# Fitting a nanobody to a bacterial peptidase A2 domain protein

A protein surface that mixes acidic and hydrophobic side chains makes competing demands on a binder. Nonpolar groups are best shielded from water, while carboxylates are costly to bury unless they receive a hydrogen bond or a countercharge. The site considered here, on a bacterial peptidase A2 domain-containing protein, posed that problem, with aspartates and glutamates scattered among valines, isoleucines, leucines and a phenylalanine.

The target sequence was: MKICVHDGLPFTKVLLKHRGRSVEVDRILIDSGSAGTVFDVDELAKIDLLPELNDVIRTVFGIGGTEFVVEKNIDQISLMSLELKNFPIEIGSVDYGFEMKGILGFNFLVRTKAVIDLGQLRIYSGKAGD

The starting binder, a nanobody of 124 residues, was: QVQLQESGGGLVQAGGSLRLSCAASGRTYSIFNMGWFRQAPGKEREFVATVSLYMDSTVYADFVKGRFTLSRDNAKNMVYLQMNSLKPEDTAVYYCGAARRFRLSRSESAYAYWGQGTQVTVSS

Folding the sequences together gives this model.
């Protein structure tokens, strides 16, 4: 899978599936320094994955202080062969002063055994067969 | 893509009460906080109160402490500002704002959507 560099940062596309609906989301930041995987609420609305009153609320700690996010499970998230089912994602605004639609975090990268090859600007599975 | 409509303003004697309402419509799933600001003639818009739509968390400006109560009805996409013990200096246009960020803020720059305002006039 190709990594696209924008504003000096690595971006990719992911495919999201939920309840029979799907959307491909571009401008996803690859961030191994983020514990969670986050998507903008407007993109998740396209697959009817919306925050609800009784959803789990999680605290996220950052340099600017404490932030809260809504957590929901998505049926499937994939980046080519890197695929997880019933995966916890965070819903919020991803407006950090530049164009992005979400963050592909450490929880996805470690569970898919991702390899981020910065020399060739590619991301792929590090697992070779079983 | 979120519309806000205020109501409940009017003329009231000092010491009286009013209840302001703000109805949100449209893509209400995209907002996380709703709050109230006010603007008196010749003054800048100032923060009054704000509430999280998902948490039991409310913040008030110091000048309204104990006199105003902000509440919400998420099923109706409504927030309410109960204003008691009104003073002539509370006279202003009151604006409802909605924020796309989860963090509560006293800054008007944090609010992406605004209503047209409702006039509150407190007479001596």

All structures here were modelled, and every verdict on binding is a prediction from those models rather than a measurement. Residues are numbered sequentially along each chain, without an antibody numbering scheme, and CDR1, CDR2 and CDR3 are the nanobody's three binding loops. The starting design could not be placed on the target with confidence. It served as the first running best, and a script made each new design by introducing substitutions into the running best of the moment.

1. L104P, in CDR3, was predicted to strengthen binding. The nanobody now settled into a defined position on the target, although the proline itself made no lasting contact. Proline's ring restricts the backbone, so it may have held the loop in a shape that let neighbouring residues engage. This design became the running best.

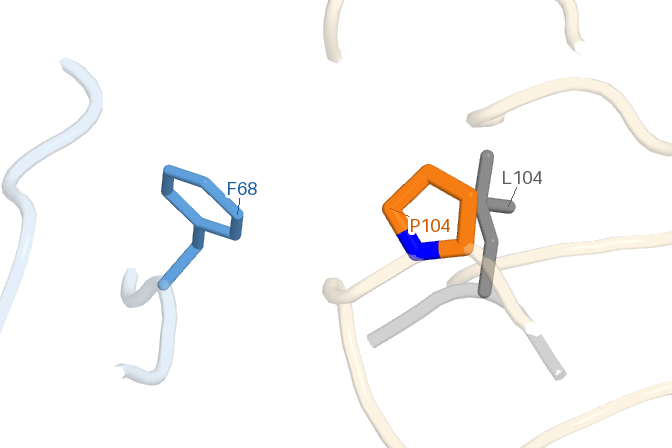
L104P near target F68, with the old side chain in gray, the new one in orange and the target's residues in blue. Here and below, any dashes link polar atoms that lie close in one sampled model; only those that persist from model to model count as bonds in the text.

2. With F102L, also in CDR3, predicted affinity was higher. The phenylalanine had rested against target I57, F68, V69 and V70, a hydrophobic patch on the target's strands, and leucine kept I57, F68 and V69. The contacts alone did not explain the gain, but a smaller, more flexible side chain may have fitted more comfortably while remaining nonpolar. The substitution was carried forward.

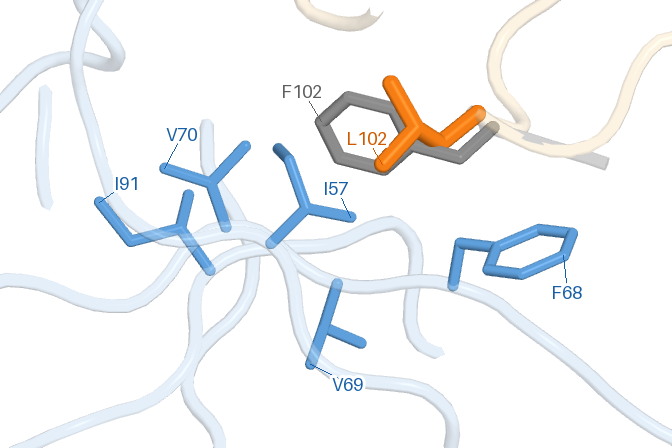
F102L beside target I57, F68, V69, V70 and I91.

3. S30A in CDR1, L53I in CDR2 and R101I in CDR3 were introduced together, and the calculation favored the combination. Binder position 30 only grazed target V41 and D42 before and after, and binder position 53 likewise stayed at the edge of the target's own L53. R101 had formed a salt bridge with target E67 and a hydrogen bond to the backbone of D95, whereas isoleucine merely brushed S93. Elsewhere, binder Y29 gained packing against target V41 and a hydrogen bond to D42, while binder M55 lost touch with target I57. Better seating of CDR1 may have outweighed the lost polar contacts, though no single substitution could be credited. All three entered the running best.

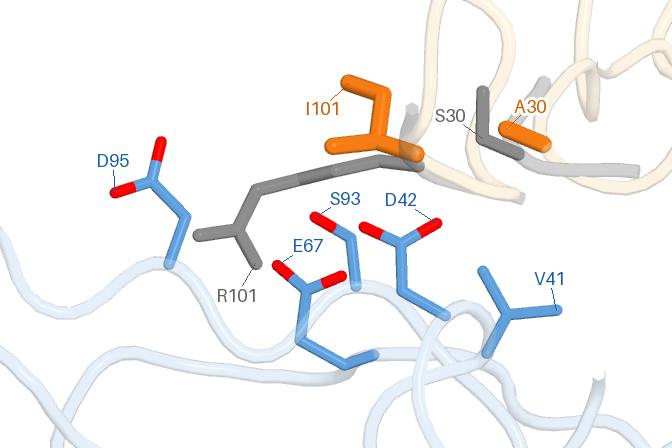
R101I and S30A, with target V41, D42, E67, S93 and D95.

4. L102H, in CDR3, was expected to hurt binding badly. In the running best, the leucine lay against target I57, F68, V69 and V70. Histidine retained F68 and V70 and formed a hydrogen bond to the backbone of I91, but let go of I57 and V69. Binder R27 also gained a salt bridge with target D42, and binder F32 reached target G92. These additions apparently could not make up for placing a polar ring on a hydrophobic patch, and leucine stayed.

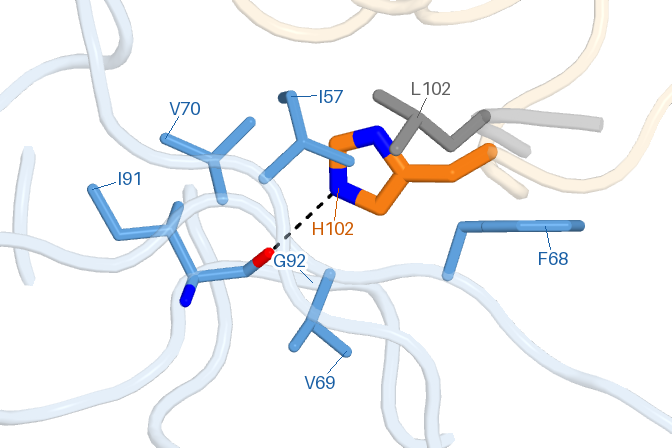
L102H among target I57, F68, V69, V70, I91 and G92.

5. The calculation strongly disfavored Y29S, in CDR1. The tyrosine had packed against target V41, D42, A45 and L50 and hydrogen-bonded to D42, and with serine the nanobody no longer had a reliable placement. Tyrosine probably suited this mixed surface because its ring could cover nonpolar groups while its hydroxyl could partner an acid. Serine has a hydroxyl too, but lacks both the ring and the reach. Y29 was retained.

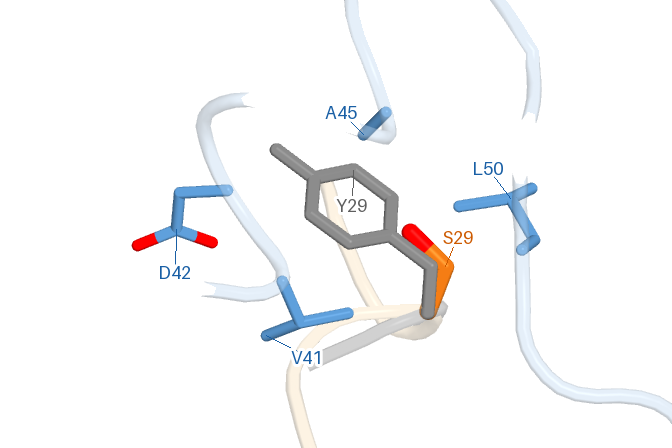
Y29S with target V41, D42, A45 and L50.

6. Predicted affinity was lower after R100Y, in CDR3. Arginine had formed salt bridges with target D40 and D42, while tyrosine found no consistent partner. Binder F32 traded its contact with target V41 for one with G92, and binder R27 picked up a salt bridge with target D42. The likely cost was the loss of a positive charge well placed between neighbouring acids, which R27 did not seem to replace. The running best was unchanged.

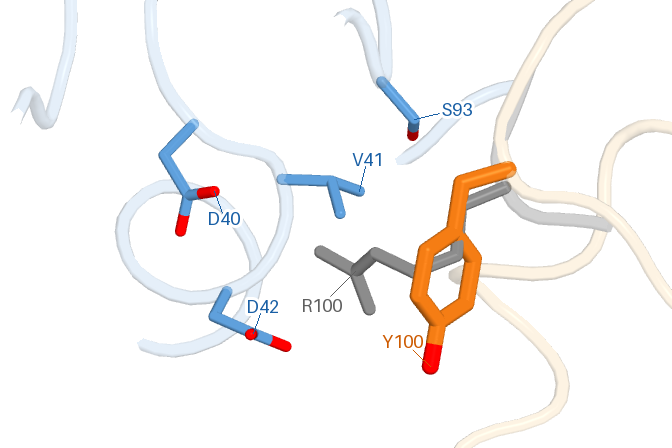
R100Y near target D40, V41, D42 and S93.

7. S107P, further along CDR3, was expected to help binding. Neither serine nor proline made steady contact with the target, and the differences appeared elsewhere: binder F32 gained packing against target I91 and G92, and binder R100 against target D95. As at position 104, proline may have worked indirectly, by restricting the loop and improving how other residues met the surface. This design took over as the running best.

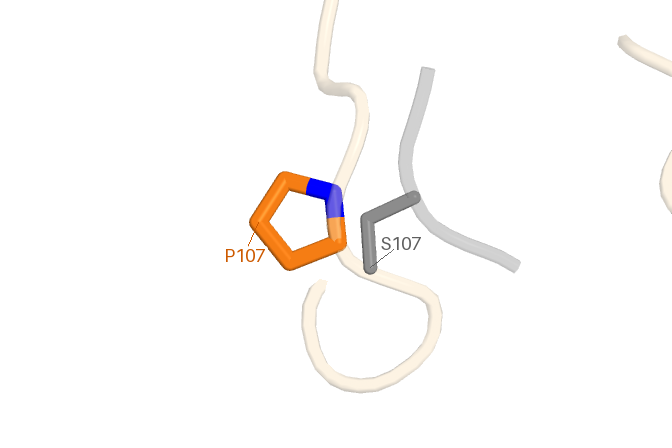
S107P, with no target residue close enough to be drawn.

8. F32S, in CDR1, was predicted to weaken binding sharply. The phenylalanine had sat against target V41, P51, I91 and G92, which come together from distant parts of the sequence. With serine, the model gave no dependable arrangement of the complex. A small polar side chain presumably left uncovered the nonpolar surface that the ring had spanned. The substitution was discarded.

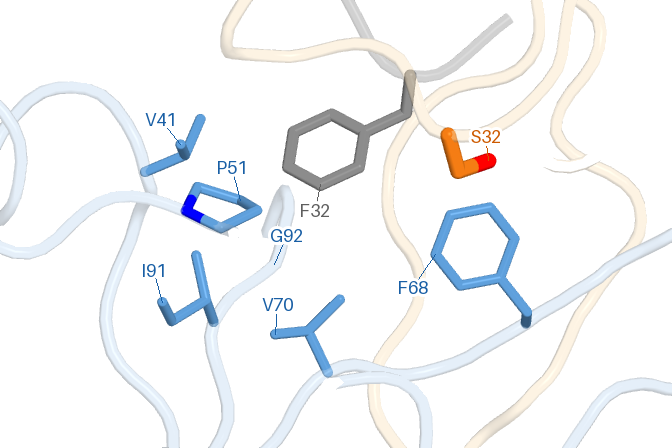
F32S with target V41, P51, F68, V70, I91 and G92.

9. For L102N, in CDR3, predicted affinity was much lower. Leucine had covered target I57, F68, V69 and V70, and its backbone had hydrogen-bonded to that of G92. Asparagine engaged only F68, through packing and hydrogen bonds to its backbone. CDR1 loosened as well, with binder Y29 losing its hold on target D42 and binder F32 leaving target P51. Asparagine is close to leucine in size, so this result, together with the histidine one, pointed to polarity as the problem. L102 remained.

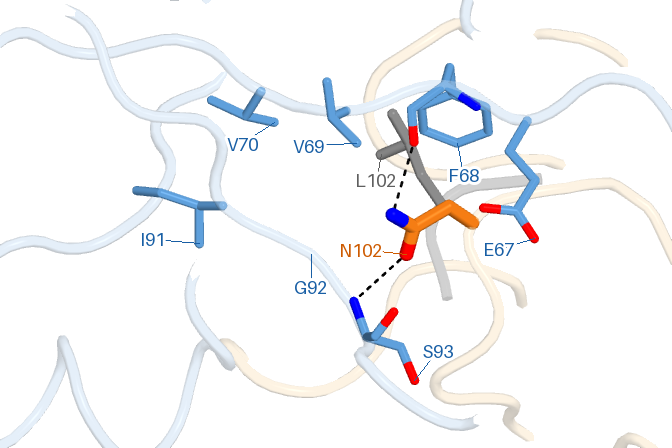
L102N beside target E67, F68, V69, V70, I91, G92 and S93.

10. R103K, in CDR3, left predicted affinity about the same. Arginine had packed against target E67 and F68 and formed a salt bridge with E67. Lysine kept the F68 contact and hydrogen-bonded to the backbone of T66 instead. That particular salt bridge therefore looked dispensable, at least when the replacement was also long and positively charged. With no clear gain, the running best kept arginine.

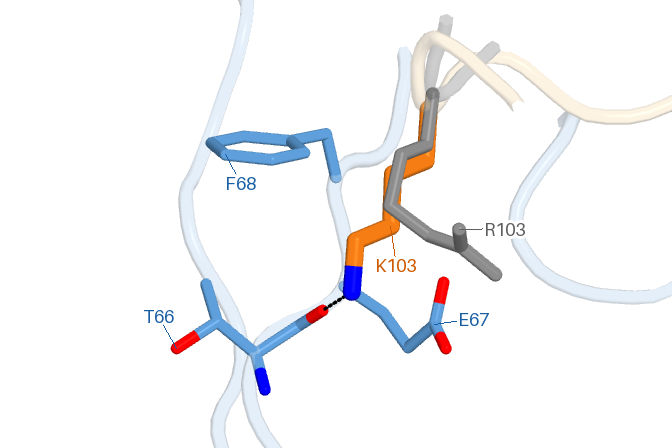
R103K with target T66, E67 and F68.

11. M55F, in CDR2, was heavily disfavored by the calculation. Methionine and phenylalanine both packed against target F68, so the contacts did not account for the drop. One possibility was that a rigid ring could not settle into space that suited a slender, flexible chain. Methionine was kept.

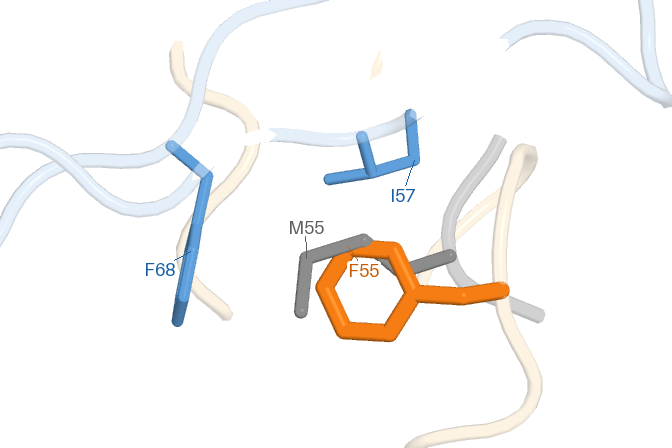
M55F near target I57 and F68.

12. R103N, in CDR3, was predicted to weaken binding. Asparagine gave up arginine's packing and salt bridge with target E67, stayed against F68, and hydrogen-bonded to the backbones of T66 and F68. Lysine had also lost E67 without a predicted penalty, so the missing bridge was an incomplete explanation. More plausibly, this position benefited from length, from positive charge near an acidic surface, or from both. The running best stood.

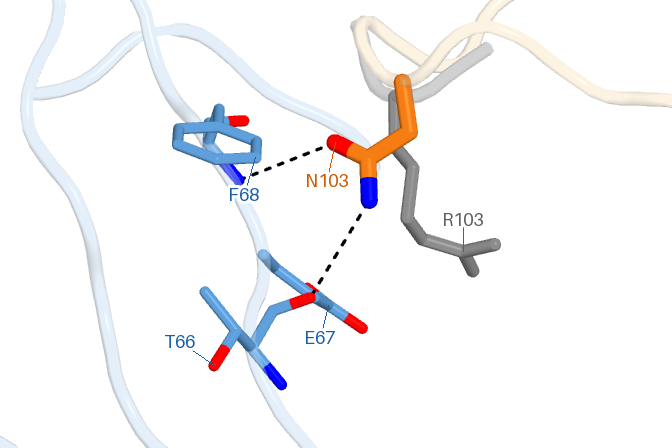
R103N with target T66, E67 and F68.

13. The calculation disfavored I101H, in CDR3. In the running best, the isoleucine had come to rest against target V94 and D95, whereas histidine only skimmed S93. Binder F32 also lost target I91 and G92, and binder R100 lost its packing on target D95, the same contacts that had arrived with S107P. A nonpolar side chain here may have helped seat both itself and the residues around it. Isoleucine stayed in place.

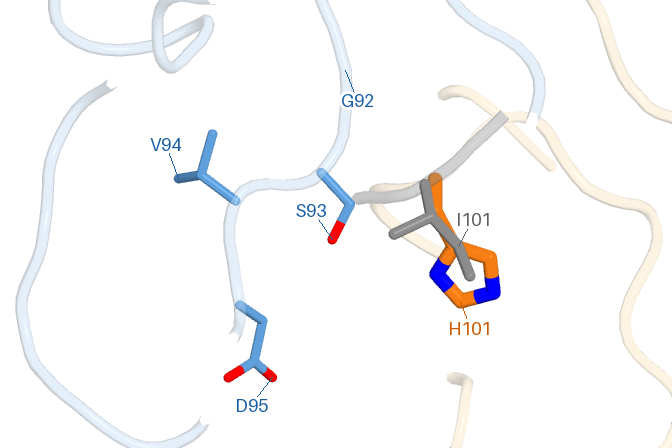
I101H beside target G92, S93, V94 and D95.

14. Combining I53V in CDR2 with R100I and I101L in CDR3 was expected to hurt binding severely. No trustworthy placement remained. Beforehand, binder I53 had only lightly touched target L53, binder I101 had packed against target V94 and D95, and binder R100 had formed salt bridges with target D40, D42 and D95. Removing the charge from that acidic cluster was a plausible cause, in keeping with R100Y, but the three effects could not be separated. None of the substitutions was adopted.

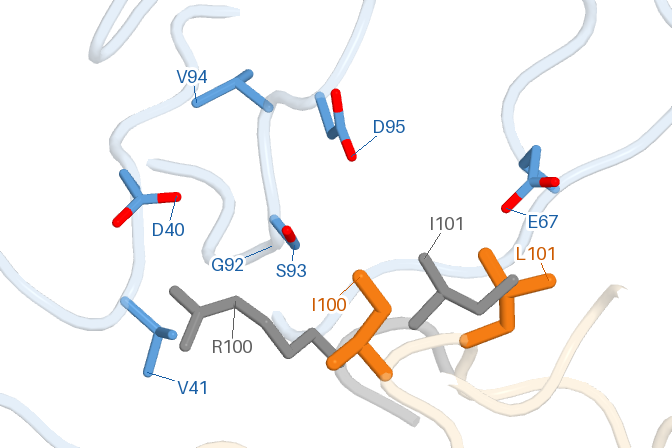
R100I and I101L, with target D40, V41, E67, G92, S93, V94 and D95.

15. With F32V, in CDR1, predicted affinity was far lower. As with serine, the model could no longer position the nanobody confidently. Valine is hydrophobic, so nonpolar character alone appeared insufficient. Reaching across target V41, P51, I91 and G92 probably took the size or flat shape of the phenylalanine ring, which was retained.

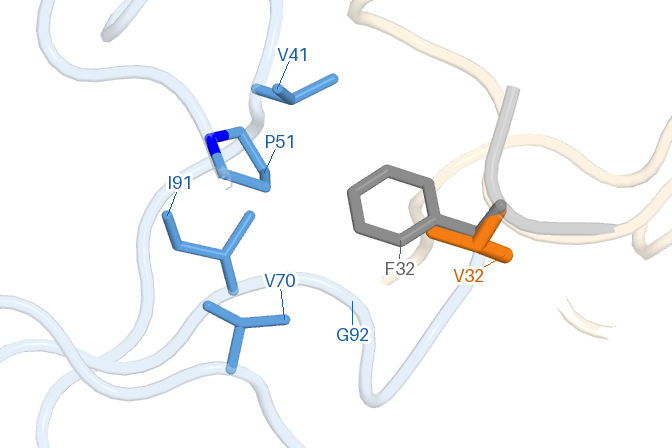
F32V laid onto the earlier design's pose, with target V41, P51, V70, I91 and G92.

16. F32L in CDR1, together with Y54L and M55F in CDR2, was predicted to weaken binding greatly. The complex again lacked a convincing arrangement. The design had removed the F32 ring from target V41, P51, I91 and G92, and the Y54 ring from target P51, E52, L53 and V70, while replacing the methionine beside target F68. Since M55F alone had been strongly disfavored, the result could not show whether either leucine would have been tolerated. All three substitutions were dropped.

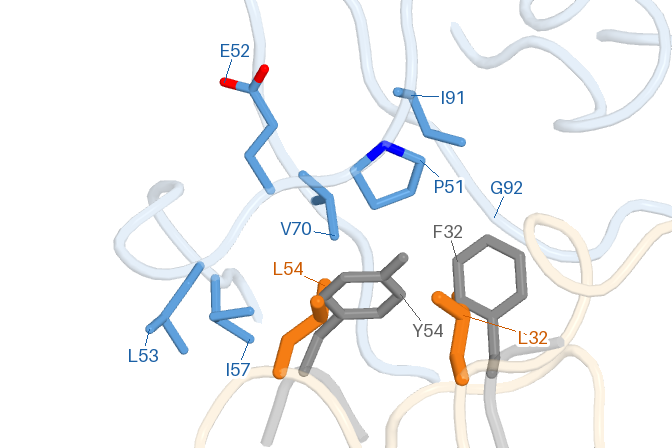
Y54L and F32L, with target P51, E52, L53, I57, V70, I91 and G92.

17. M55I, in CDR2, was expected to hurt binding, though less than phenylalanine had. Isoleucine packed against target F68 just as methionine did, so the contacts again left the difference unexplained. Both replacements were hydrophobic but less pliable, which suggested that methionine's unbranched chain mattered. The running best was left as it was.

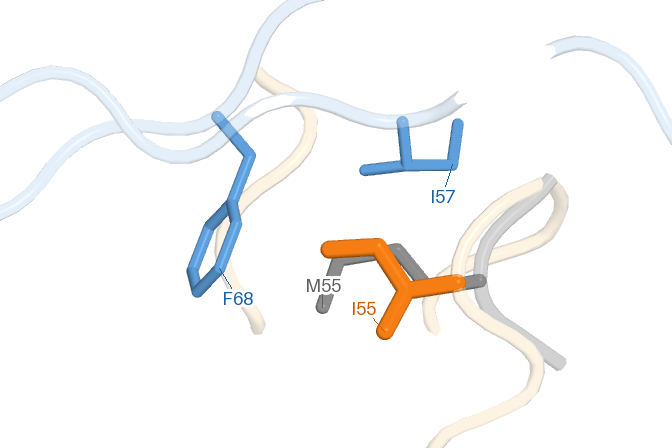
M55I near target I57 and F68.

The best design overall was design 7, which carried S30A, L53I, R101I, F102L, L104P and S107P. Its modelled interface was confident, and its predicted affinity was far higher than that of the start.

Its sequence was: QVQLQESGGGLVQAGGSLRLSCAASGRTYAIFNMGWFRQAPGKEREFVATVSIYMDSTVYADFVKGRFTLSRDNAKNMVYLQMNSLKPEDTAVYYCGAARILRPSRPESAYAYWGQGTQVTVSS

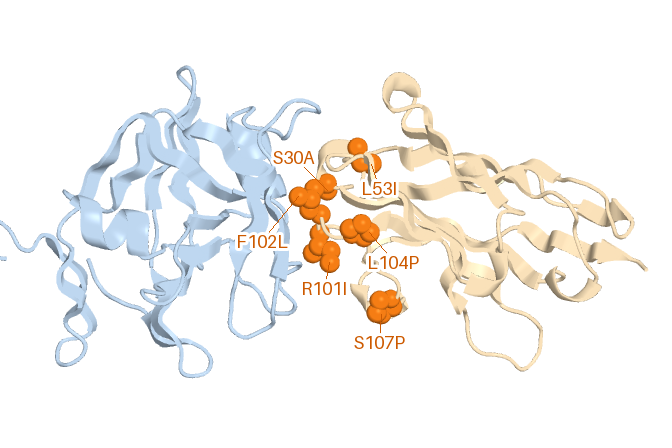
The whole final complex, with the target in pale blue, the binder in pale orange and the side chains that differ from the start as orange spheres.

For this target, the predictions favor large aromatic side chains in CDR1: binder Y29 against target V41, D42, A45 and L50, with a hydrogen bond to D42, and binder F32 across target V41, P51, I91 and G92. In CDR2, they favor flexible M55 beside target F68. Binder Y54 also carries part of the interface, along target P51, E52, L53 and V70, although it was never varied alone.

In CDR3, they favor charge at the acids and nonpolar packing in between. That means R100 at target D40, D42 and D95, I101 against V94 and D95, L102 on the patch formed by I57, F68, V69 and V70, and arginine or lysine at binder position 103 beside target F68. Prolines at binder positions 104 and 107 are favored without steady contacts of their own, probably because they shape the loop. The changes the predictions advise against are shrinking binder residues 29 or 32, putting a ring or a branched chain at 55, removing the charge at 100 or 103, and placing polar side chains at 101 or 102, even when they bring new hydrogen bonds.